The target was a DUF5615 domain-containing protein from Rhizobium rhizogenes, possibly one domain of it: MKLLVDECLSPQLAQRARDAGFGESSHVTWMNKAGWKDWELKGFILEGDWTFVTINSVDFRGPRSNPGSSGEYAGVDLHAGLICFNAPDGIRRDAQLEMLDAAIQIIEEHGGEIINMLIEVTLEDDGIEAQIFSLPPQELD

The starting binder was a 76-residue miniprotein: MRREERRYEAFLRRFYSPRVTEAAMRLYRAARRAGFLDRLEIEILPDGSVRVVPSPENGEEELVERFARWFMRGLR

Structure prediction before any mutation:
């Protein structure tokens, strides 16, 4: 697995992922993709085998109440996973690192890859909550 | 779908070694979690190696190759 960290998140998240054993992890600014439109970045993400980390959750996941109904991952049959950071206000770098650690713990519990999964990481007043879901939702018996 | 999974595992245990059974079951579970089980078939070769190929009806070679590549990364 290799994580690509979105432009608005700290590049230190990419180094943290490398230190955790995801040695090919990077940041969009290190890949010369800063300022790319969401659809261009999505193409790069999917073709490059990236697990994507973003705070711009609505643009990629769609509304939190109905993930995958819109956004760049809507209609995507196969992806290497999406990690969404959610907070009411901006997220300080130390909190971003803790949120990434929570996501990594879930990844490790899933065998080191989160194919067609969405991890929601939410910063609350007194802690960090992380949950995993299918994206797209599974409909088979 | 635990009944279908148990049936598949029981079949594998009858005809293959524990090592081959475990390898195939890891792949089966990963495909099921991804909602991708109908898009691929799990082949067990005569030498006991396990691979995926596109389902004849619902599979696409490029997608199945991506799935397989990502699954193999997860095994570390």
């Amino acid at each position: 697995m290799k994580l690509l960290v979105d432009e608005c998140l700290s590049p230190q998240l990419a180094q943290r992922a490398r230190d955790a054993g995801f040695g090919e992890s990077s940041h969009v600014t290190w890949m010369n993709k800063a300022g790319w439109k969401d659809w261009e970045l999505k193409g790069f993400i999917l073709e490059g085998d990236w697990t994507f980390v973003t705070i711009n959750s609505v643009d990629f996941r769609g509304p939190r109440s109905n993930p995958g109904s819109s956004g760049e991952y809507a209609g995507v049959d196969l992806h290497a996973g999406l990690i969404c950071f959610n907070a009411p206000d901006g997220i300080r770098r130390d909190a971003q690192l803790e949120m990434l650690d929570a996501a990594i713990q879930i990844i490790e519990e899933h065998g080191g890859e989160i194919i067609n999964m969405l991890i929601e990481v939410t910063l609350e007043d007194d802690g960090i909550e992380a949950q995993i879901f299918s994206l797209p939702p599974q409909e088979l018996d | 779908m635990r009944r279908e999974e148990r049936r598949y595992e029981a079949f594998l245990r009858r005809f293959y070694s524990p090592r081959v059974t475990e390898a195939a079951m890891r792949l089966y579970r990963a495909a099921r979690r991804a909602g991708f089980l109908d898009r691929l078939e799990i082949e067990i070769l005569p030498d006991g190696s396990v691979r995926v190929v596109p389902s004849p009806e619902n599979g696409e070679e490029e997608l199945v190759e991506r799935f397989a590549r990502w699954f193999m990364r997860g095994l570390r």

The site lay mostly on target loops, where hydrophobic L78 and I115 were accompanied by acidic D49, D77 and E113. The binder approached with its second and third helices and the loop following the second. Its F36, L63, R66, F67 and W70 gathered around target L78, while its R39, R69 and R73 paired with the three acids. All structures and binding effects described here were computed, not observed. Each design was compared with the reference, the best design up to that point, and its edits were carried forward only if it replaced that reference. Edit positions refer to the binder.

The first design changed M to F at position 1, D to Q at 38, F to W at 67 and G to R at 74. The modelled interface deteriorated sharply, and no reliable placement was found. Binder F67 had rested on target L78 and I115, and G74 had grazed the target's G111 to E113 loop. Larger side chains may have crowded either spot, but the cause could not be isolated.

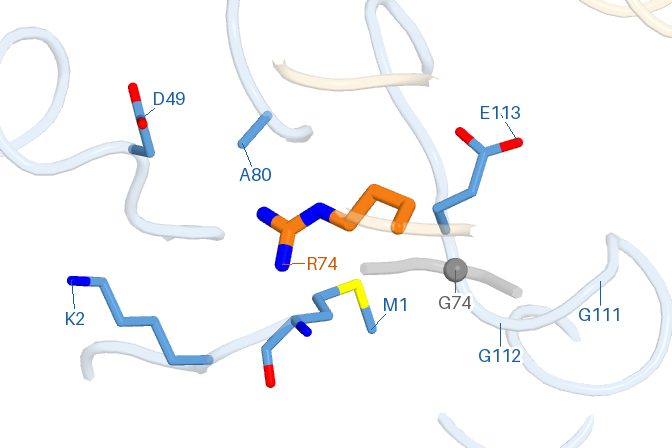
G to R at position 74 near target G111, G112 and E113, with the old side chain gray, the new one orange and target residues blue. Dashes in these pictures mark polar contacts in a single prediction; some don't hold up in repeat predictions, and the text doesn't count them.

With A to S at position 30 and R to K at 66, the modelled interface improved. The alanine had made no lasting contact, whereas the serine hydroxyl hydrogen-bonded to target E113. Lysine kept the arginine's packing on target L78, and binder R73 settled against target D49. The added hydrogen bond was a plausible contributor, though neither edit was tested alone. Both entered the reference.

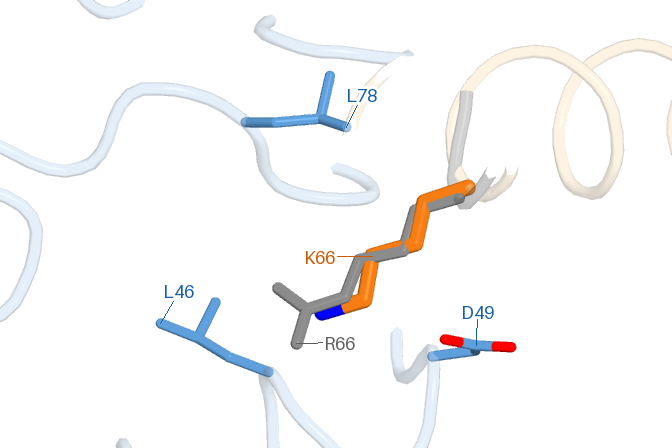
R to K at position 66, with target L46, D49 and L78.

Next came R to L at position 32 and W to I at 70, and the modelled interface improved greatly. L32 only brushed target Q138. On the third helix, isoleucine gave up the tryptophan's hydrogen bond to target D49 and its contact with L78 and H79, but still packed on D49, A80 and I115. Binder K66 now formed a salt bridge with D49 and a hydrogen bond to the target's L46 backbone, while binder R73 left D49 for a backbone hydrogen bond with target M1. Removing the bulky ring may have let the helix seat better. This design became the reference.

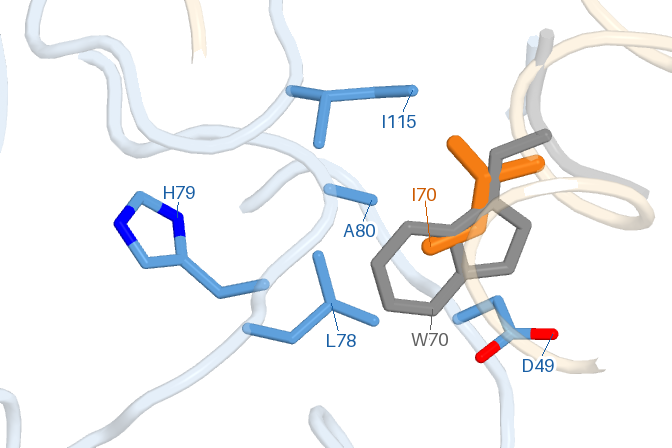
W to I at position 70, with target D49, L78, H79, A80 and I115.

Changing V to A at position 52 and L to M at 63 left the modelled interface essentially unchanged. Position 52, on a strand, had no persistent target contact with either residue. The longer methionine reached target D77 as well as L78, but brought no evident benefit, and the reference stood.

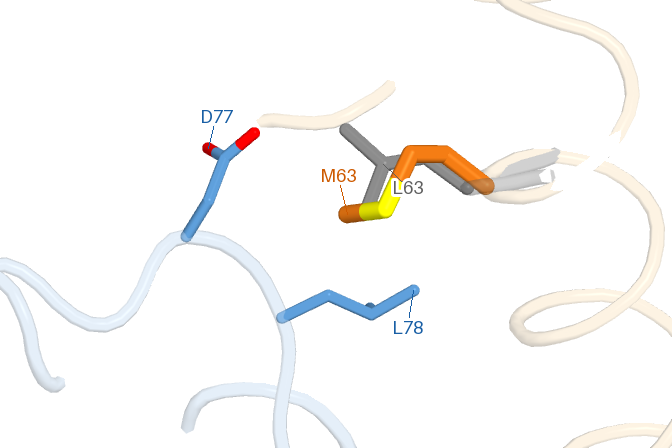
L to M at position 63, with target D77 and L78.

The same edits, V to A at position 52 and L to M at 63, were then joined by F to H at 15 and R to E at 19. The modelled interface improved, and all four were adopted. M63 behaved as before, so the difference pointed to positions 15 and 19. Neither held a contact with the target, leaving the gain unexplained, although an effect on the binder's fold or overall charge was possible.

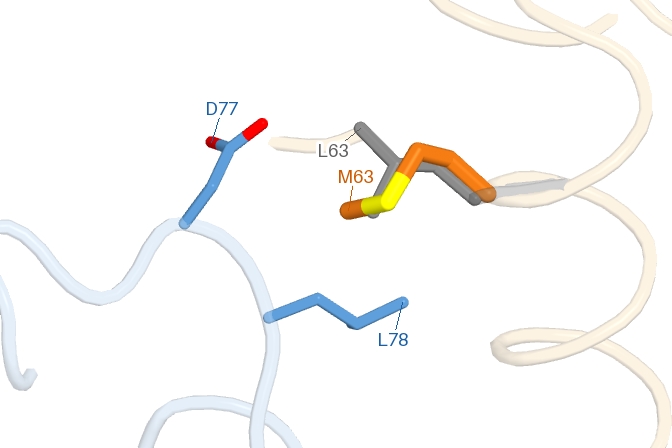
L to M at position 63 in this design, beside target D77 and L78.

M to E at position 63 together with K to Y at 66 made the modelled interface deteriorate severely. Glutamate scarcely reached target L78 and put a negative charge where methionine had lain against acidic D77. Tyrosine packed on target L78 and H79 but lost the lysine's bonds to D49 and the L46 backbone. Binder R73 picked up a salt bridge with D49, evidently without making up the loss.

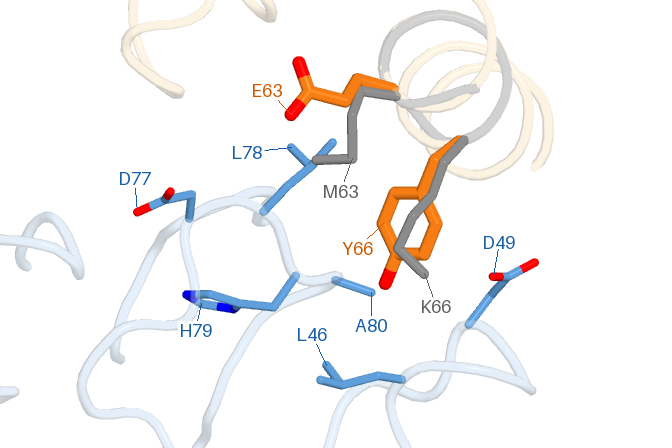
K to Y at position 66 and M to E at 63, with target L46, D49, D77 and L78.

A large deterioration of the modelled interface also followed R to T at position 33 and I to Y at 70. Binder R33 had bonded to target H110, E113 and Q138, whereas the short threonine only packed on M117. Tyrosine recreated the contacts of the original tryptophan, including the hydrogen bond to target D49, while binder S30 lost its bond to E113. Both the missing arginine and the returning ring were plausible causes.

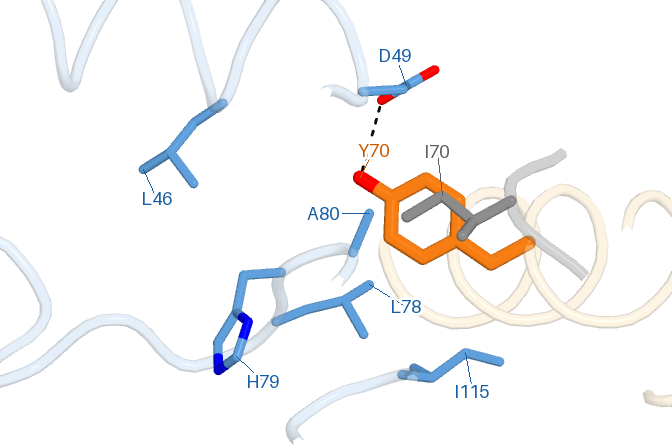
I to Y at position 70, with target D49, L78, H79, A80 and I115.

After R to P at position 39 and M to F at 63, the modelled interface deteriorated heavily, with no dependable pose. Proline could not replace the arginine's salt bridge to target D77 and would have constrained the binder's loop. A rigid phenyl ring may also have fitted poorly where methionine had lain along target D77 and L78.

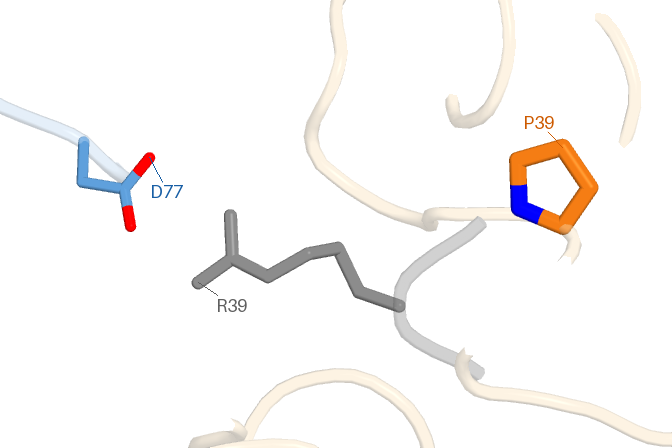
R to P at position 39, overlaid on the reference pose near target D77.

The modelled interface deteriorated with R to T at position 69 and R to N at 73. Threonine hardly reached target D49, the arginine's salt-bridge partner. Asparagine kept the backbone hydrogen bond to target M1, which needs no particular side chain, but lost the packing on M1 and K2. Removing a positive charge from beside target K2 apparently did not offset these losses.

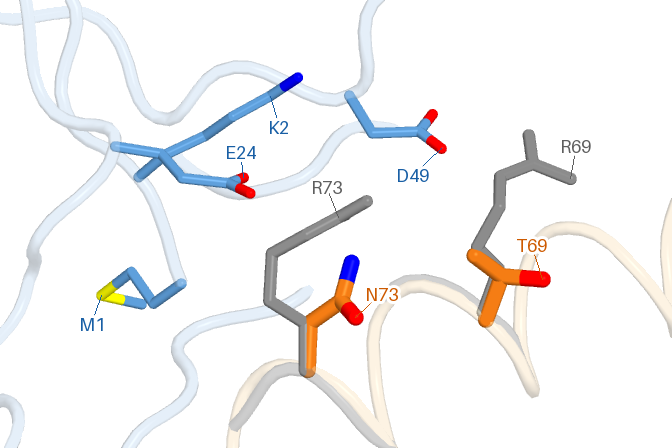
R to N at position 73 and R to T at 69, with target M1, K2 and D49.

A to I at position 34 was paired with K to R at 66, and the modelled interface deteriorated markedly. Isoleucine still packed on target I115 and N116, but the backbone hydrogen bond to N116 disappeared. Arginine retained the lysine's contacts and added a bond to the target's L78 backbone. Binder R33 shifted from target H110 toward I115 and M117, and binder F36 left L78, suggesting that added bulk had displaced the end of the second helix.

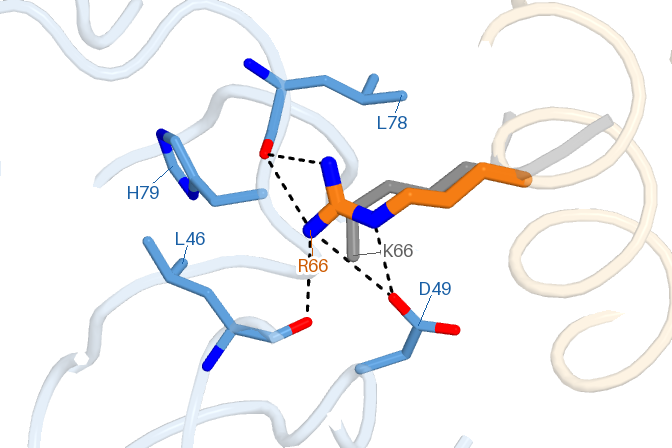
K to R at position 66, with target L46, D49, L78 and H79.

R to K at position 39 with I to E at 70 caused a steep deterioration of the modelled interface, and the binder could not be placed with confidence. Lysine preserved the charge that had paired with target D77, though with less reach. Glutamate put a carboxylate where isoleucine had packed on target D49, A80 and I115, probably inviting both repulsion and the cost of burying a charge.

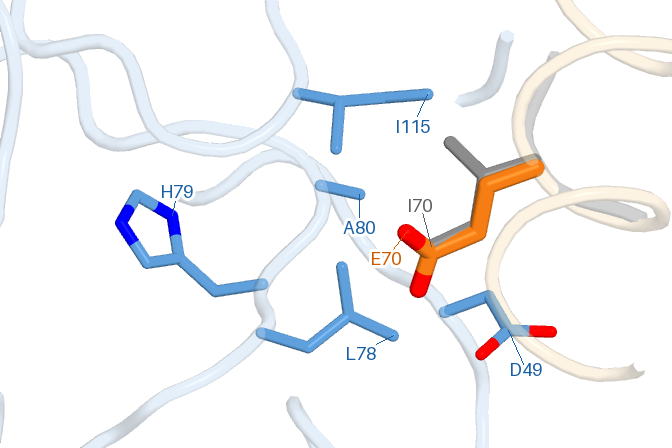
I to E at position 70, with target D49, A80 and I115.

Under F to W at position 67 and R to A at 76, the modelled interface deteriorated. Tryptophan met the same target residues as phenylalanine, L78 and I115, and position 76 had no stable contact before or after. Binder R26, however, lost its hydrogen bond and packing with target G111. The larger ring may have shifted the binder, but the local contacts gave no clear explanation.

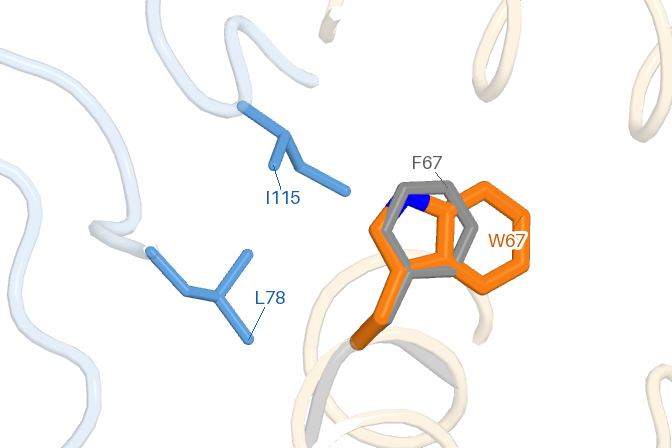
F to W at position 67, with target L78 and I115.

Another design combined R to L at position 26, R to K at 33, K to R at 66 and I to A at 70. Its modelled interface deteriorated greatly. L26 lost hold of target G111, and K33 kept the arginine's polar bonds but not its packing on target H110. R66 retained only the packing on target L78, while A70 no longer reached A80. The losses were spread across both helices, with no single culprit.

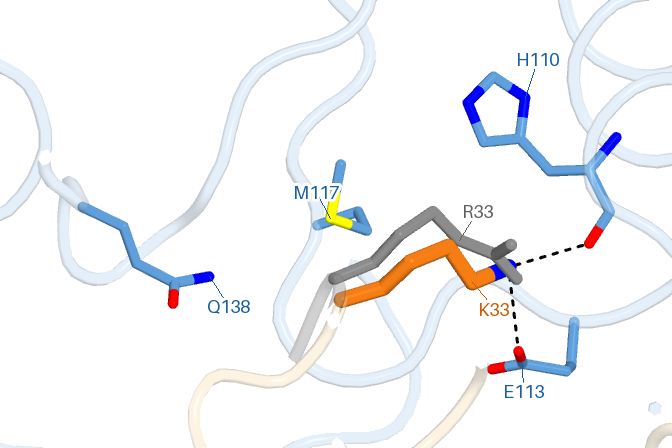
R to K at position 33, with target H110, E113 and Q138.

K to R at position 66 alongside F to Y at 67 gave a modelled interface that deteriorated. Arginine kept the lysine's interactions and added contacts with target D49 and the L78 backbone. Tyrosine still packed on target L78 and I115, although binder M63 slipped off D77. The contacts explained little, but a hydroxyl may have been unwelcome on this hydrophobic patch.

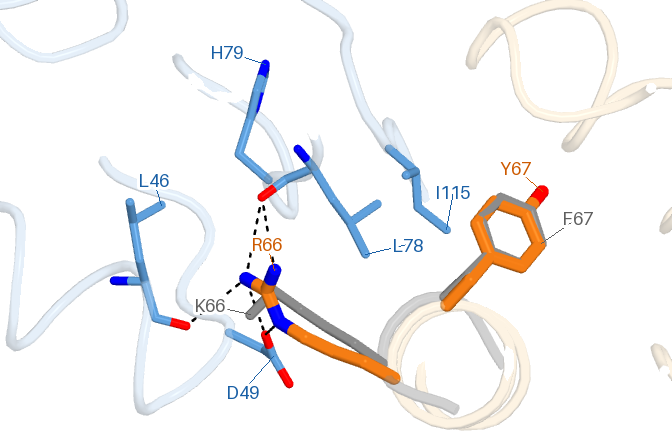
K to R at position 66 and F to Y at 67, with target L46, D49, L78 and I115.

When I to E at position 70 was combined with R to M at 73, the modelled interface deteriorated drastically and no credible pose emerged. The arginine had lain on target M1 and K2, and its replacement could not be judged. Both designs carrying E70 had lost their pose, consistent with an acid being ill suited to the space beside target D49.

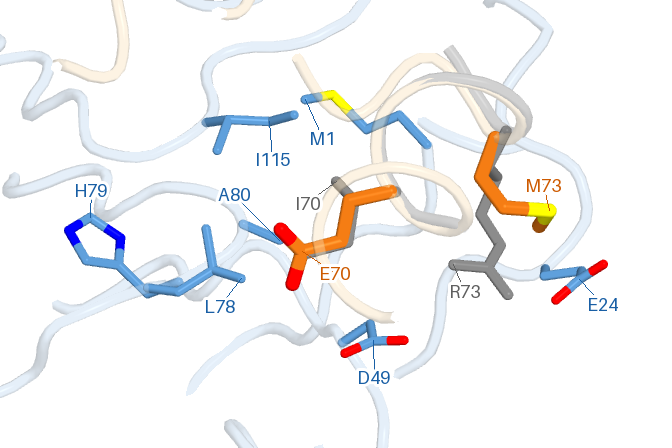
R to M at position 73 and I to E at 70, overlaid on the reference pose near target M1, D49, A80 and I115.

The edits R to A at position 33, F to Y at 36, R to F at 69 and R to E at 76 brought a severe deterioration of the modelled interface, again without a trustworthy placement. They removed the side chains that had formed salt bridges with target E113 and D49, and added a hydroxyl to a ring that had packed on L78. The loss of positive charge probably suited this acidic site poorly.

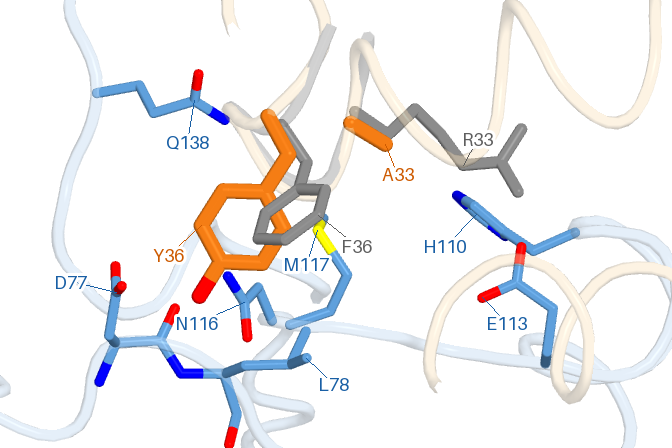
R to A at position 33 and F to Y at 36, overlaid on the reference pose near target L78, H110, E113 and Q138.

With R to L at position 26, S to H at 30, L to F at 32 and F to D at 71, the modelled interface deteriorated strongly. Leucine could not reproduce the arginine's hydrogen bond to target G111. Histidine traded the serine's bond to target E113 for one to the H110 backbone, and binder R33 lost its salt bridge with E113. F32 stayed peripheral. D71 placed an acid near E113 and I115, and may also have weakened the binder's own packing.

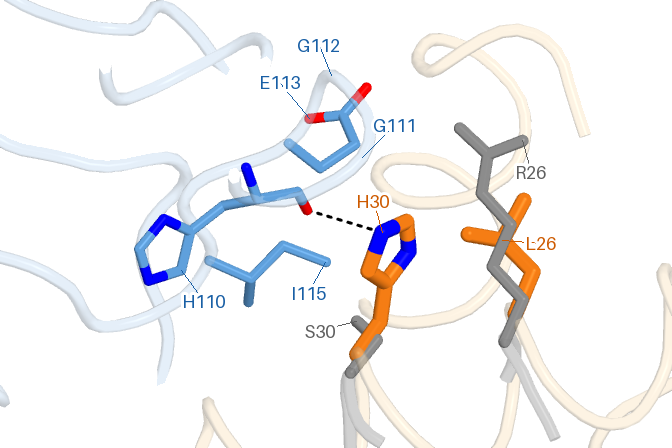
S to H at position 30 and R to L at 26, with target H110, G111 and E113.

The modelled interface deteriorated substantially after R to Q at position 26, R to K at 39, R to Y at 73 and G to E at 74. Q26 lost target G111, and K39 failed to keep the salt bridge to target D77 despite its charge. Y73 packed on target M1, K2 and E24 and hydrogen-bonded to E24, but lost the backbone bond to M1. E74 pressed against M1 and the like-charged target E113. The new contacts apparently did not repay those lost.

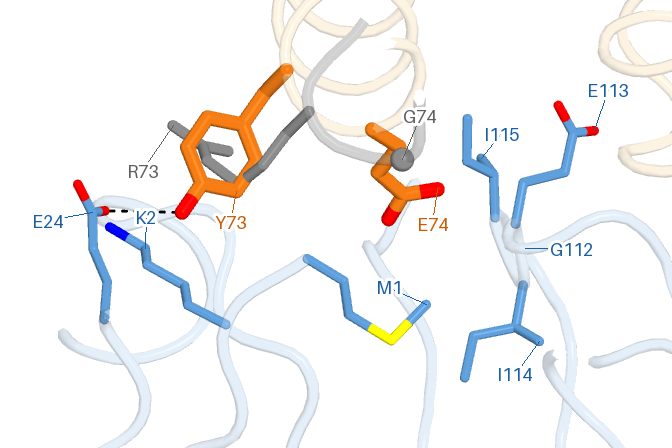
R to Y at position 73 and G to E at 74, with target M1, K2, E24 and E113.

I to F at position 70 with R to K at 73 produced a large deterioration of the modelled interface. Phenylalanine spread onto target L78 and H79, as the other aromatics had, and binder K66 lost its salt bridge to D49. K73 kept the backbone bond to target M1 and the like charge beside K2, but lost the packing on both. Wider contact at position 70 again accompanied a poorer result, suggesting that a ring there disturbed its neighbours.

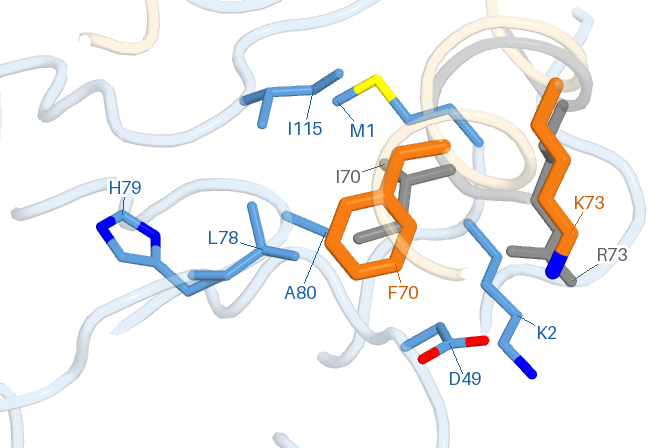
I to F at position 70 and R to K at 73, with target M1, K2, D49, L78 and H79.

The best design was therefore the fifth, whose modelled interface was confidently predicted and greatly improved over the start. It carried H15, E19, S30, L32, A52, M63, K66 and I70: MRREERRYEAFLRRHYSPEVTEAAMRLYRSALRAGFLDRLEIEILPDGSVRAVPSPENGEEEMVEKFARIFMRGLR

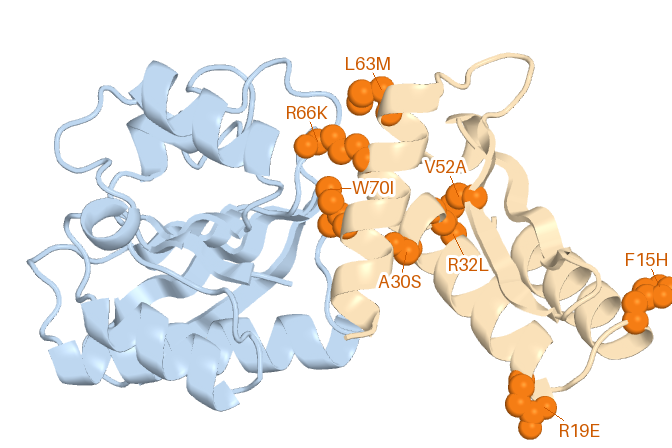
The whole final complex, with the target pale blue, the binder pale orange and side chains differing from the start as orange spheres.

The predictions favored a closely fitted hydrophobic centre, with binder F36, M63 and F67 on target L78, and F67, I70 and a small A34 on target I115. Leucine appeared to serve as well as methionine at position 63. At position 70 they favored a medium, branched hydrophobic side chain over aromatics, alanine or glutamate. Around this centre they favored positive side chains facing the target's acids: R33 at E113, R39 at D77, and K66 and R69 at D49. Binder S30 supplied a short hydrogen-bond donor to E113, while R26 and R73 reached target G111 and M1.

Because edits always came in groups, these preferences were inferences. Within that limit, the predictions argued against acids at binder positions 63, 70, 71 and 74, extra bulk at 34 and 67, and shortening the contacting arginines. They also gave no support for treating lysine and arginine as interchangeable, or for assuming that more contacts meant a better interface.